Antibody mutations at the DUF7079 interface

The target is a DUF7079 domain-containing protein from Enterobacterales.

Target sequence: MEDQLVYFDLCGALSDIFVDNEVDLKYISSIAKKFPVATVEEIFFEWVAPVCYTNLLTPAPSIWSGFDKKSLWIDICEYKSKKGFAAKCKHKMLVSILKIAYKKEWLSLKYEILQR

Starting antibody Fv, with heavy (HC) and light (LC) chains each numbered sequentially: VH: QVQLVQSGAEVKKPGASVKVSCKASGYTSPVDFIHWVRQAPGQGLEWMGTINLNIGYINYAQKFQGRVSMTRDTSTSTVYMELSSLRYEDTAVYYCARLTLELDPDDPRELHILFRYWGQGTLVTVSS VL: QSVLTQPASVSGSPGQSITISCTGTSSFNIGDSLVSWYQQHPGKAPKLMIYEVSNRPSGVSSRFSGSKSGNTASLTISGLQAEDEADYYCFSFGDYSTWVFGGGTKLTVL

Predicted structure:
């Protein structure tokens, strides 16, 4: 996990998709283009979405504007540190649910990543 | 508060169709999957399929493929289950149940996947 | 027949503890699966008693507990009361979008 700090800025950018503000897909894409699109997809659905979705269930003011990148990274590391088949089973179920729920948002970002 | 309210009991003849509604109220989310489960008299619970209220994703149990149709009305937060070509064996109570993702009450970073909320059930009787 | 096997019935006296088992098959192994338990009184919808093997939702008595060992999940009811007389179902996902229920266990309180 610590060896994966190269994804710190990518995770921060992807988290913008889970904020109730207008999303700047060009900004996110500018960071995401540094990585293979399959890697971006994996990180989005398996790292960022489970953590960001969990945080959205906490009651918050409507003016909340985003995730703190350092706090987000700490939460991602904690989420991924969970071991055992039970944790893996819950993770797989959650990822499958989120892939269905956020398919449109991912396809919009993917389209932007593949431009130019 | 989250509630699932189903349409009332129905009596149908063999060969007819029945359409049961399930209105979801309260909290909504991108992961609003509504599942349909039936229970014949004296029998266990039998899963029929699921529909996502928001995006319309559908998955039917193989046993019911071809006879079951699930639809949704997002403006009223209502899903429908229609079962066609009814047989006497389709006499059952039909339940809807909602998938929820809920925070752990003691750890706001821990997410749980639950089917806590069920409709009251709809008795469908198939008789001559 | 369900791929999750439960005893058809169990019985106990008030104040006793009883355990209801739920066992998968070799092809449907619940060893690392997330098992839930439902209570159903006649004419009522199922009520969630245990989720994710051992967690109780708010409002469920601490007399109800869940555990899992190998390919068998267990629901234990301590301090048995007359109101516990009901049908009990174990539940696991077949995959991320399908449901699998056990055949159910009728609990009689004598």
């Amino acid at each position: 996990m610590e060896d994966q700090l190269v994804y710190f800025d990518l995770c921060g950018a992807l988290s913008d998709i889970f904020v109730d503000n207008e999303v700047d897909l060009k900004y996110i894409s500018s960071i995401a283009k540094k990585f293979p699109v399959a890697t971006v997809e994996e990180i989005f659905f398996e790292w960022v979405a489970p953590v960001c979705y969990t945080n959205l269930l906490t009651p918050a003011p409507s003016i909340w504007s985003g995730f703190d990148k350092k706090s987000l990274w700490i939460d991602i590391c904690e989420y991924k540190s969970k071991k055992g088949f039970a944790a893996k089973c819950k993770h797989k179920m959650l990822v499958s649910i989120l892939k269905i729920a956020y398919k449109k948002e991912w396809l919009s970002l993917k389209y932007e990543i593949l431009q130019r | 508060q989250v509630q699932l309210v189903q349409s009332g009991a129905e009596v149908k003849k063999p060969g007819a169709s029945v359409k049961v509604s399930c209105k979801a109220s309260g909290y909504t989310s991108p992961v609003d999957f509504i599942h349909w489960v039936r229970q014949a008299p004296g029998q266990g619970l039998e899963w029929m399929g699921t529909i996502n209220l928001n995006i319309g994703y559908i998955n039917y149990a193989q046993k019911f493929q071809g006879r079951v149709s699930m639809t949704r009305d997002t403006s009223t937060s209502t899903v429908y289950m229609e079962l066609s070509s009814l047989r006497y064996e389709d006499t059952a109570v039909y339940y809807c149940a909602r998938l929820t993702l809920e925070l752990d009450p003691d750890d706001p970073r821990e997410l749980h996947i639950l089917f806590r909320y069920w409709g009251q059930g709809t008795l469908v009787t198939v008789s001559s | 027949q369900s791929v999750l096997t439960q005893p058809a019935s169990v019985s106990g006296s008030p104040g006793q503890s009883i355990t209801i088992s739920c066992t998968g098959t070799s092809s449907f192994n619940i060893g690392d699966s997330l098992v839930s338990w439902y209570q159903q009184h006649p004419g009522k919808a199922p009520k969630l008693m245990i989720y994710e093997v051992s967690n109780r939702p708010s409002g469920v008595s601490s007399r109800f507990s869940g555990s899992k060992s190998g390919n068998t999940a267990s629901l234990t009811i301590s301090g048995l009361q007359a109101e516990d007389e009901a049908d009990y179902y174990c539940f696991s996902f077949g995959d991320y979008s399908t449901w699998v229920f056990g055949g159910g266990t009728k609990l009689t309180v004598l």

All structures and binding effects here are computational predictions, not experimental measurements.

In the first round, how do HC Y57N and HC L111D affect the starting baseline? Predicted binding is much weaker. Originally, HC Y57 in CDR-H2 rests against target I100, while HC L111 in CDR-H3 contacts target T54 and L94 and hydrogen-bonds through its backbone to K90. The mutant cannot be placed reliably. Both mutations put small polar groups at nonpolar contacts, so either could be responsible.

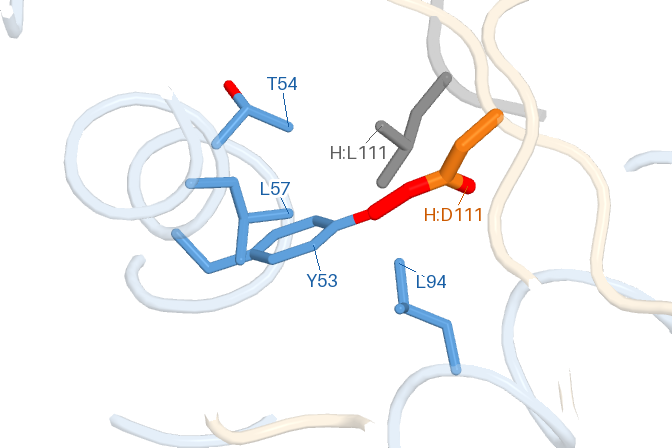
HC L111D near target Y53, T54, L57 and L94, with the old side chain gray, the new one orange and target residues blue. Each close-up shows one of several predicted models, with close polar atoms joined by dashes; the text counts only contacts that most of the models share.

What happens with HC S29N and HC P108I? The modelled interface deteriorates. In CDR-H1, serine hydrogen-bonds to target Y53, whereas the longer asparagine lies against target L57 instead. Neither residue at CDR-H3 position 108 touches the target steadily, but neighboring HC R109 loses its salt bridge to target E78. The missing polar contacts may explain the decline.

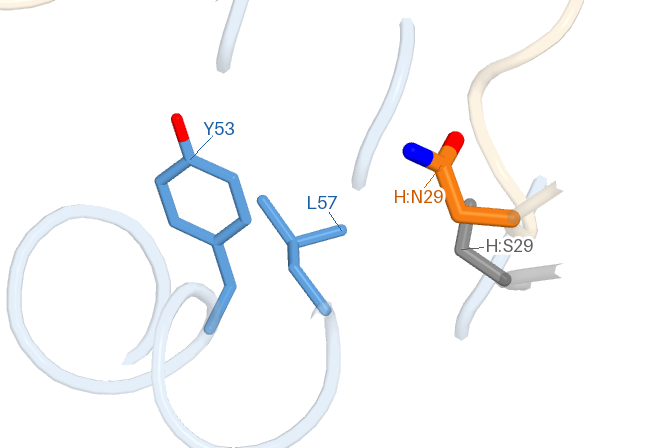
HC S29N beside target Y53 and L57.

What does LC L34R do on its own? The modelled interaction gets far weaker. This CDR-L1 leucine nestles against target C89, K90 and M93, and with arginine no dependable pose emerges. A long, positive side chain probably suits neither the nonpolar surface nor the nearby lysine.

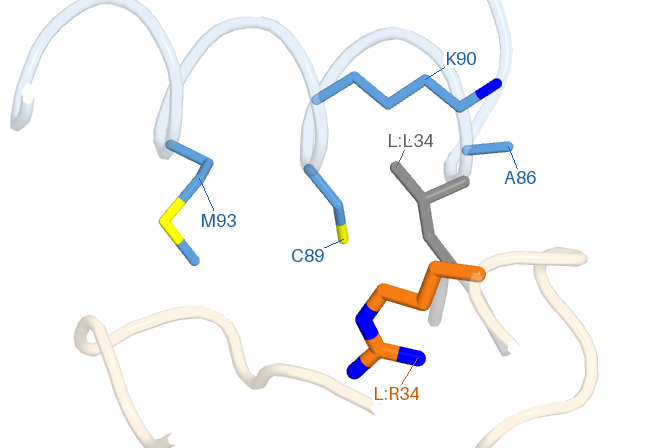
LC L34R with target A86, C89, K90 and M93.

How does HC I113Q fare in CDR-H3? This design is expected to be a much weaker binder. Isoleucine covers M93, L94 and I97, a hydrophobic patch on a target helix, and the glutamine version has no trustworthy placement. The likely cost is burying an amide where hydrogen-bond partners are scarce.

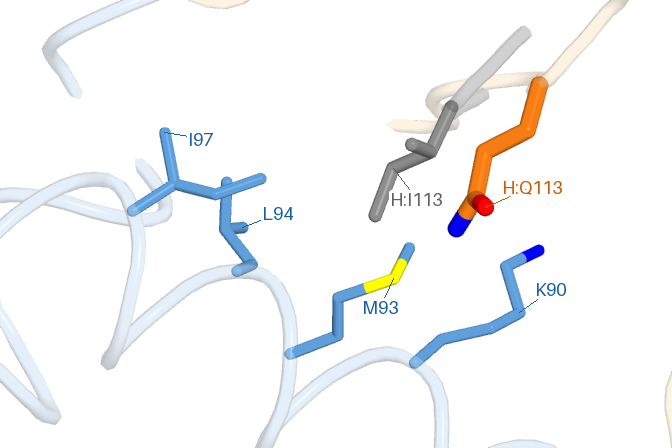
HC I113Q facing target K90, M93, L94 and I97.

What about HC I113V together with LC F93I? Predicted binding is weaker. Valine keeps the contact with target M93 but no longer reaches L94 or I97. In CDR-L3, isoleucine touches target M93 as phenylalanine did, and HC Y27 picks up target L57. Thinner coverage of the patch is a plausible cause, though the LC mutation may contribute.

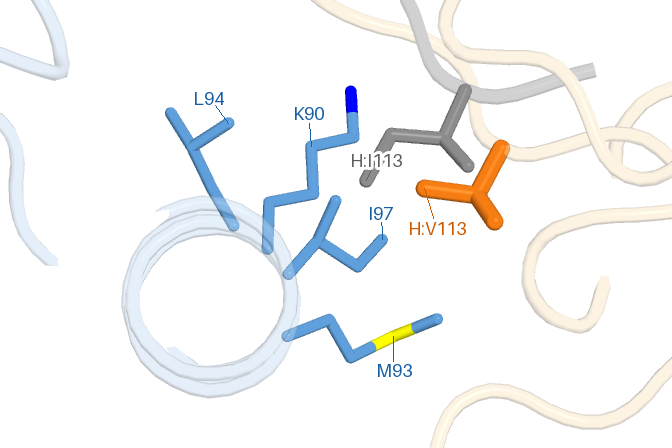
HC I113V alongside target K90, M93, L94 and I97.

Where does LC L34N lead? The modelled interface deteriorates sharply. Leucine's contacts with target C89, K90 and M93 give way to an uncertain pose. Asparagine is neutral and close to leucine in size, so this round and the arginine result together suggest that the position needs nonpolar character.

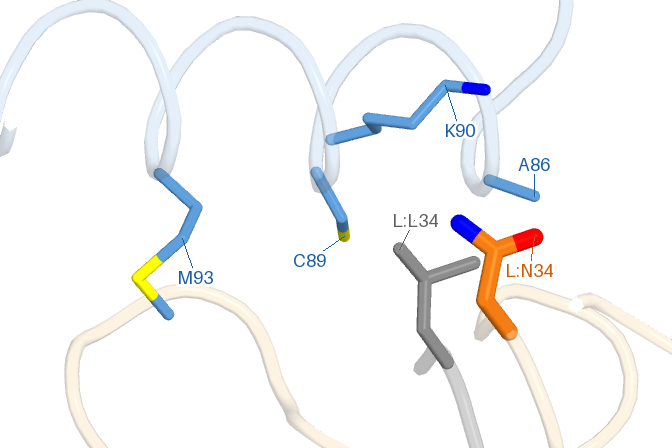
LC L34N near target A86, C89, K90 and M93.

What follows from HC V31E and LC F93W? Predicted binding is far weaker. In the baseline, the CDR-H1 valine sits against target Y53 and I97 and the LC phenylalanine against target M93, but the mutant finds no convincing arrangement. Glutamate may bury a charge, tryptophan may crowd its site, or both.

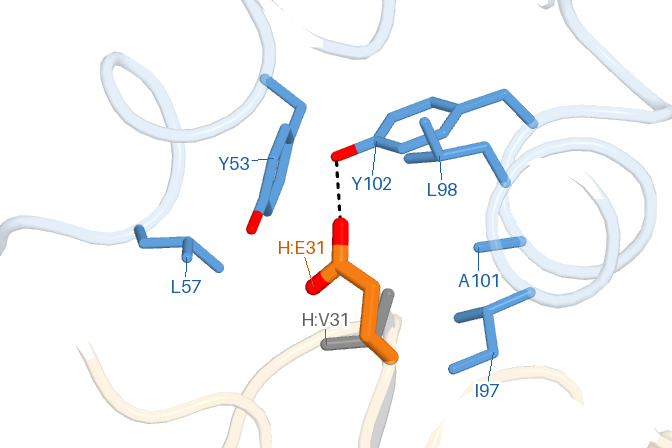
HC V31E among target Y53, I97, L98 and A101.

How does the design respond to HC P30K and HC R109K? The modelled interaction gets stronger, and both mutations enter the baseline. In CDR-H1, lysine preserves proline's contact with target Y102 and adds a salt bridge to target E105. In CDR-H3, lysine retains arginine's bridge to target D75 but not to E78. LC L34 also gains target A86. The new charge pair is an appealing explanation, although neither mutation is tested alone.

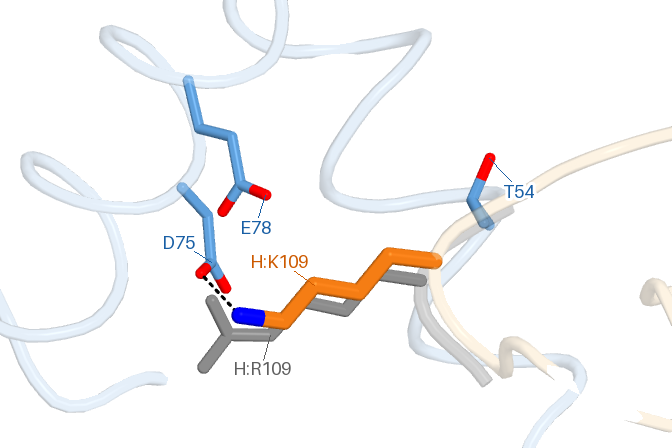
HC R109K with target T54, D75 and E78.

What is the effect of HC P108M and LC S33D? The result is expected to be a weaker binder. Methionine grazes target T58 and T54 as proline did, and also P59. In CDR-L1, serine brushes target F85 and C89, and aspartate only C89. Elsewhere LC W99 gains target M93, but contacts lapse between HC L99 and target I97 and between LC L34 and target A86, as does the salt bridge from HC E110 to target K82. The harm may therefore be indirect.

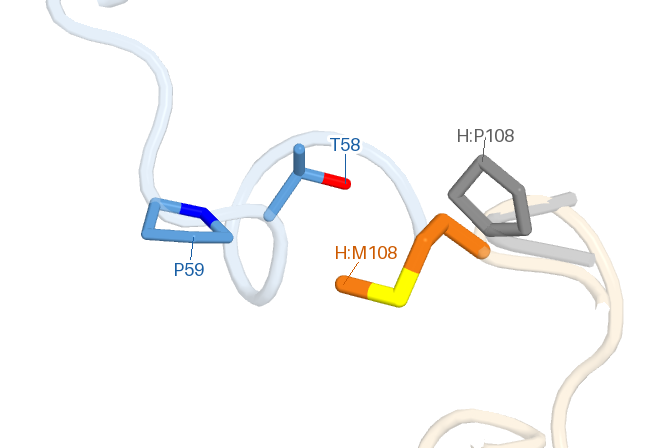
HC P108M beside target T58 and P59.

How do LC G31L and LC E52Y compare with the baseline? The modelled interaction gets weaker. CDR-L1 position 31 only skims target F85 with either residue. In CDR-L2, tyrosine still lies against target K90 but cannot form glutamate's salt bridge, and LC L34 loses target A86. The missing charge pair probably matters, though replacing a flexible glycine could too.

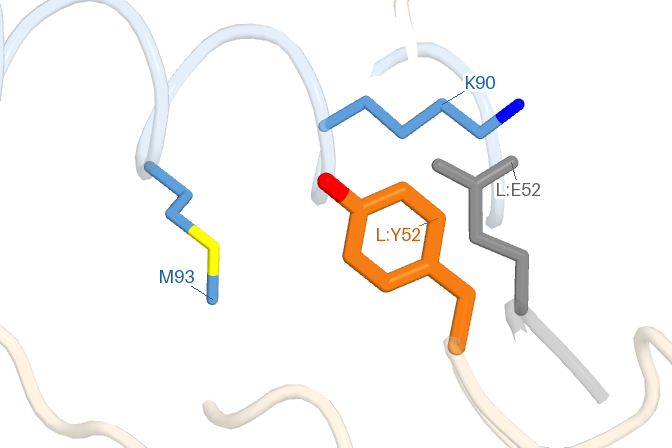
LC E52Y next to target K90 and M93.

What comes of HC V31L and HC F33L, both in CDR-H1? The modelled interface deteriorates. Leucine at 31 extends valine's contacts with target Y53 and I97 to L98 and A101, while leucine at 33 loses phenylalanine's hold on target I100. LC K68 gains target F85, but HC L99 leaves target I97 and LC L34 leaves target K90. The added packing apparently fails to offset these losses.

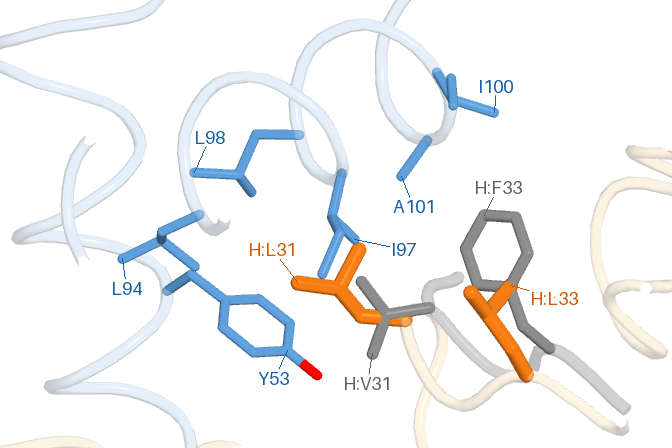
HC V31L and HC F33L with target Y53, I97, L98, I100 and A101.

What does LC Y96M do in CDR-L3? Predicted binding is stronger, and the mutation is carried forward. In the baseline, tyrosine leans on target I100. Methionine spans target M93, S96, I97 and I100 and makes a backbone hydrogen bond to S96. LC W99 gains target M93, while HC L99, HC L103 and LC L34 lose target I97, T58 and A86, respectively. A flexible nonpolar chain seems to follow this helix better than a rigid ring.

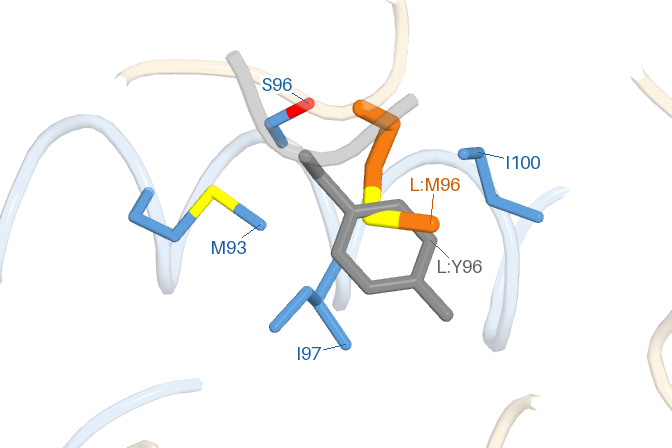
LC Y96M along target M93, S96, I97 and I100.

How do HC L101Y and HC L103S play out in CDR-H3? The modelled interaction gets much weaker. HC L101 normally contacts target Y53 and I97, and HC L103 contacts target L57. With both replaced, the antibody's position becomes uncertain. Tyrosine may be too bulky, or serine too small and polar.

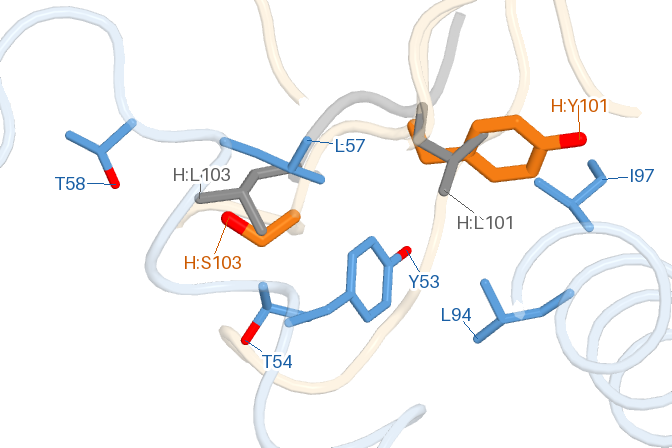
HC L101Y and HC L103S near target Y53, T54, L57 and I97.

What is the outcome of LC S33M? Predicted binding is essentially unchanged, and the baseline keeps serine. Serine lightly touches target F85 and C89, and methionine just C89. At this edge of the interface, a larger nonpolar side chain seems to find little to grip.

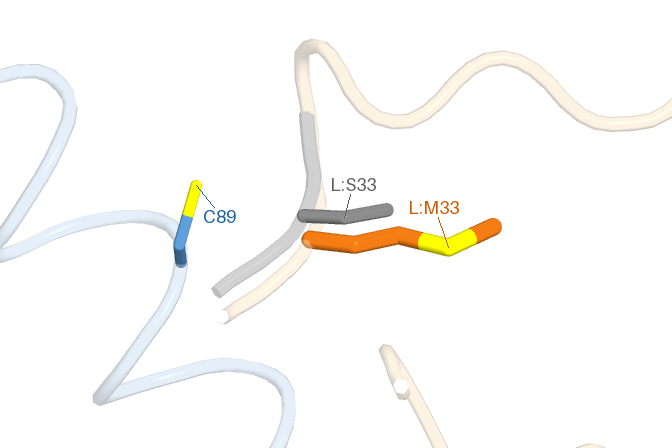
LC S33M beside target C89.

What happens when LC S33H is paired with LC W99F? The modelled interface improves, and both join the baseline. Histidine merely brushes target C89, giving up serine's faint contact with F85. In CDR-L3, phenylalanine rests on target M93 as tryptophan did. The clearest change is a new salt bridge from LC D32 to target K92, perhaps through a small loop adjustment, but neither mutation can be credited separately.

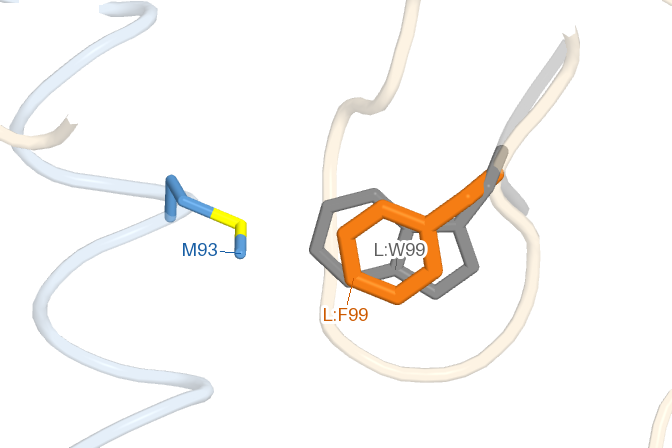
LC W99F against target M93.

How does a design with HC V31D and HC L103Y fare? It is expected to be a weaker binder. Aspartate keeps valine's contact with target Y53 and adds a hydrogen bond to it, but loses I97. Tyrosine extends leucine's reach from target L57 to T54 and T58, and hydrogen-bonds to the T54 backbone. These gains may not repay the cost of placing a charge beside the hydrophobic patch.

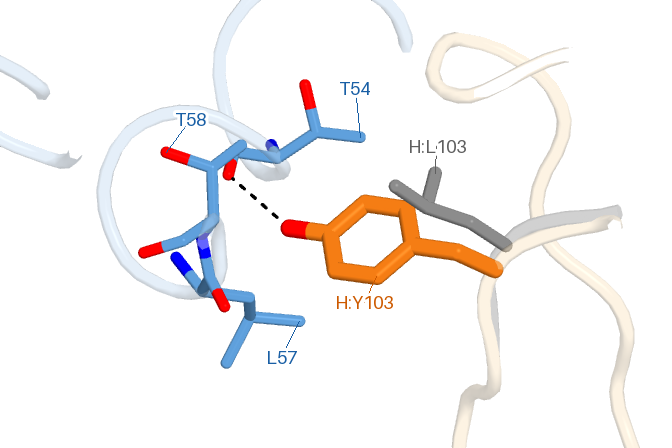
HC L103Y with target T54, L57 and T58.

What results from HC L111Y and LC F99N? Predicted binding is much weaker. Tyrosine keeps target L94 and the backbone hydrogen bond to K90, and engages K90 further, but loses T54. Asparagine gives up phenylalanine's contact with target M93. HC Y27 gains target L57, T58 and P59, while HC V31, L103 and I113 lose target Y53, L57 and L94, respectively. The larger ring may displace neighboring loops, and the polar LC substitution may add to the damage.

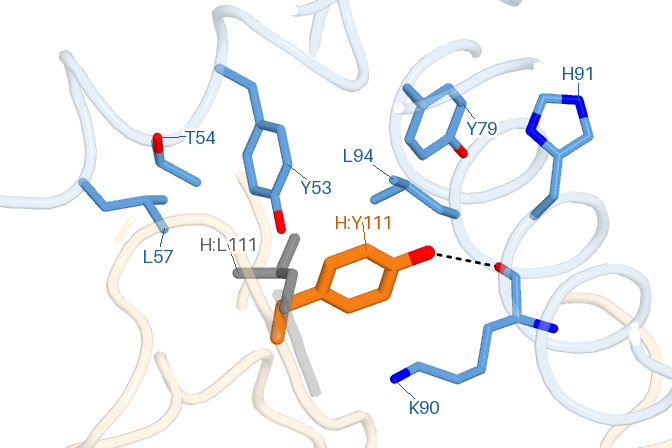
HC L111Y near target T54, K90, H91 and L94.

The best design overall carries HC P30K and R109K with LC S33H, Y96M and W99F. It has a confidently modelled interface and is expected to be a much stronger binder than the starting antibody.

Final sequence: VH: QVQLVQSGAEVKKPGASVKVSCKASGYTSKVDFIHWVRQAPGQGLEWMGTINLNIGYINYAQKFQGRVSMTRDTSTSTVYMELSSLRYEDTAVYYCARLTLELDPDDPKELHILFRYWGQGTLVTVSS VL: QSVLTQPASVSGSPGQSITISCTGTSSFNIGDHLVSWYQQHPGKAPKLMIYEVSNRPSGVSSRFSGSKSGNTASLTISGLQAEDEADYYCFSFGDMSTFVFGGGTKLTVL

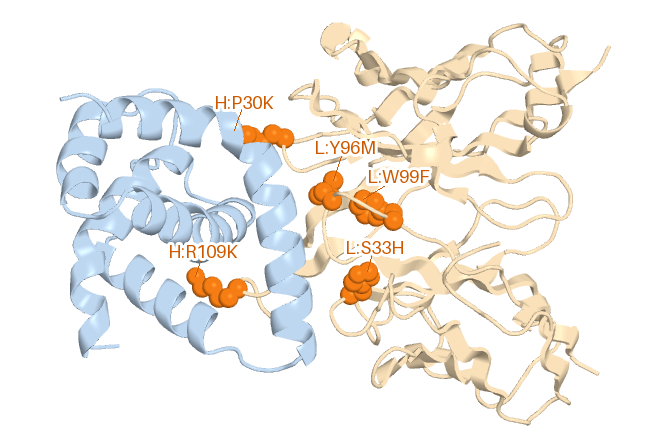
The whole final complex, with the target pale blue, the antibody pale orange and side chains that differ from the start as orange spheres.

What does this target want from a binder? The predictions favor nonpolar coverage of the target helix bearing C89, M93, L94, I97 and I100. The clearest evidence, from single mutations, supports isoleucine at HC 113, leucine at LC 34 and methionine at LC 96. Paired mutations suggest keeping aromatic rings at HC 33, HC 57, LC 93 and LC 99, and aliphatic side chains at HC 31, 101, 103 and 111, toward target Y53, T54, L57 and L94.

Around this core, the favored design matches charges: HC K30 with target E105, HC K109 with target D75, HC E110 and LC E52 with target K90, and LC D32 with target K92. HC S29 supplies a hydrogen bond to target Y53. The predictions argue against polar or charged groups in the core and, less directly, against shrinking its side chains or adding bulky rings there. Extra contacts are not expected to help when they come at the expense of established packing.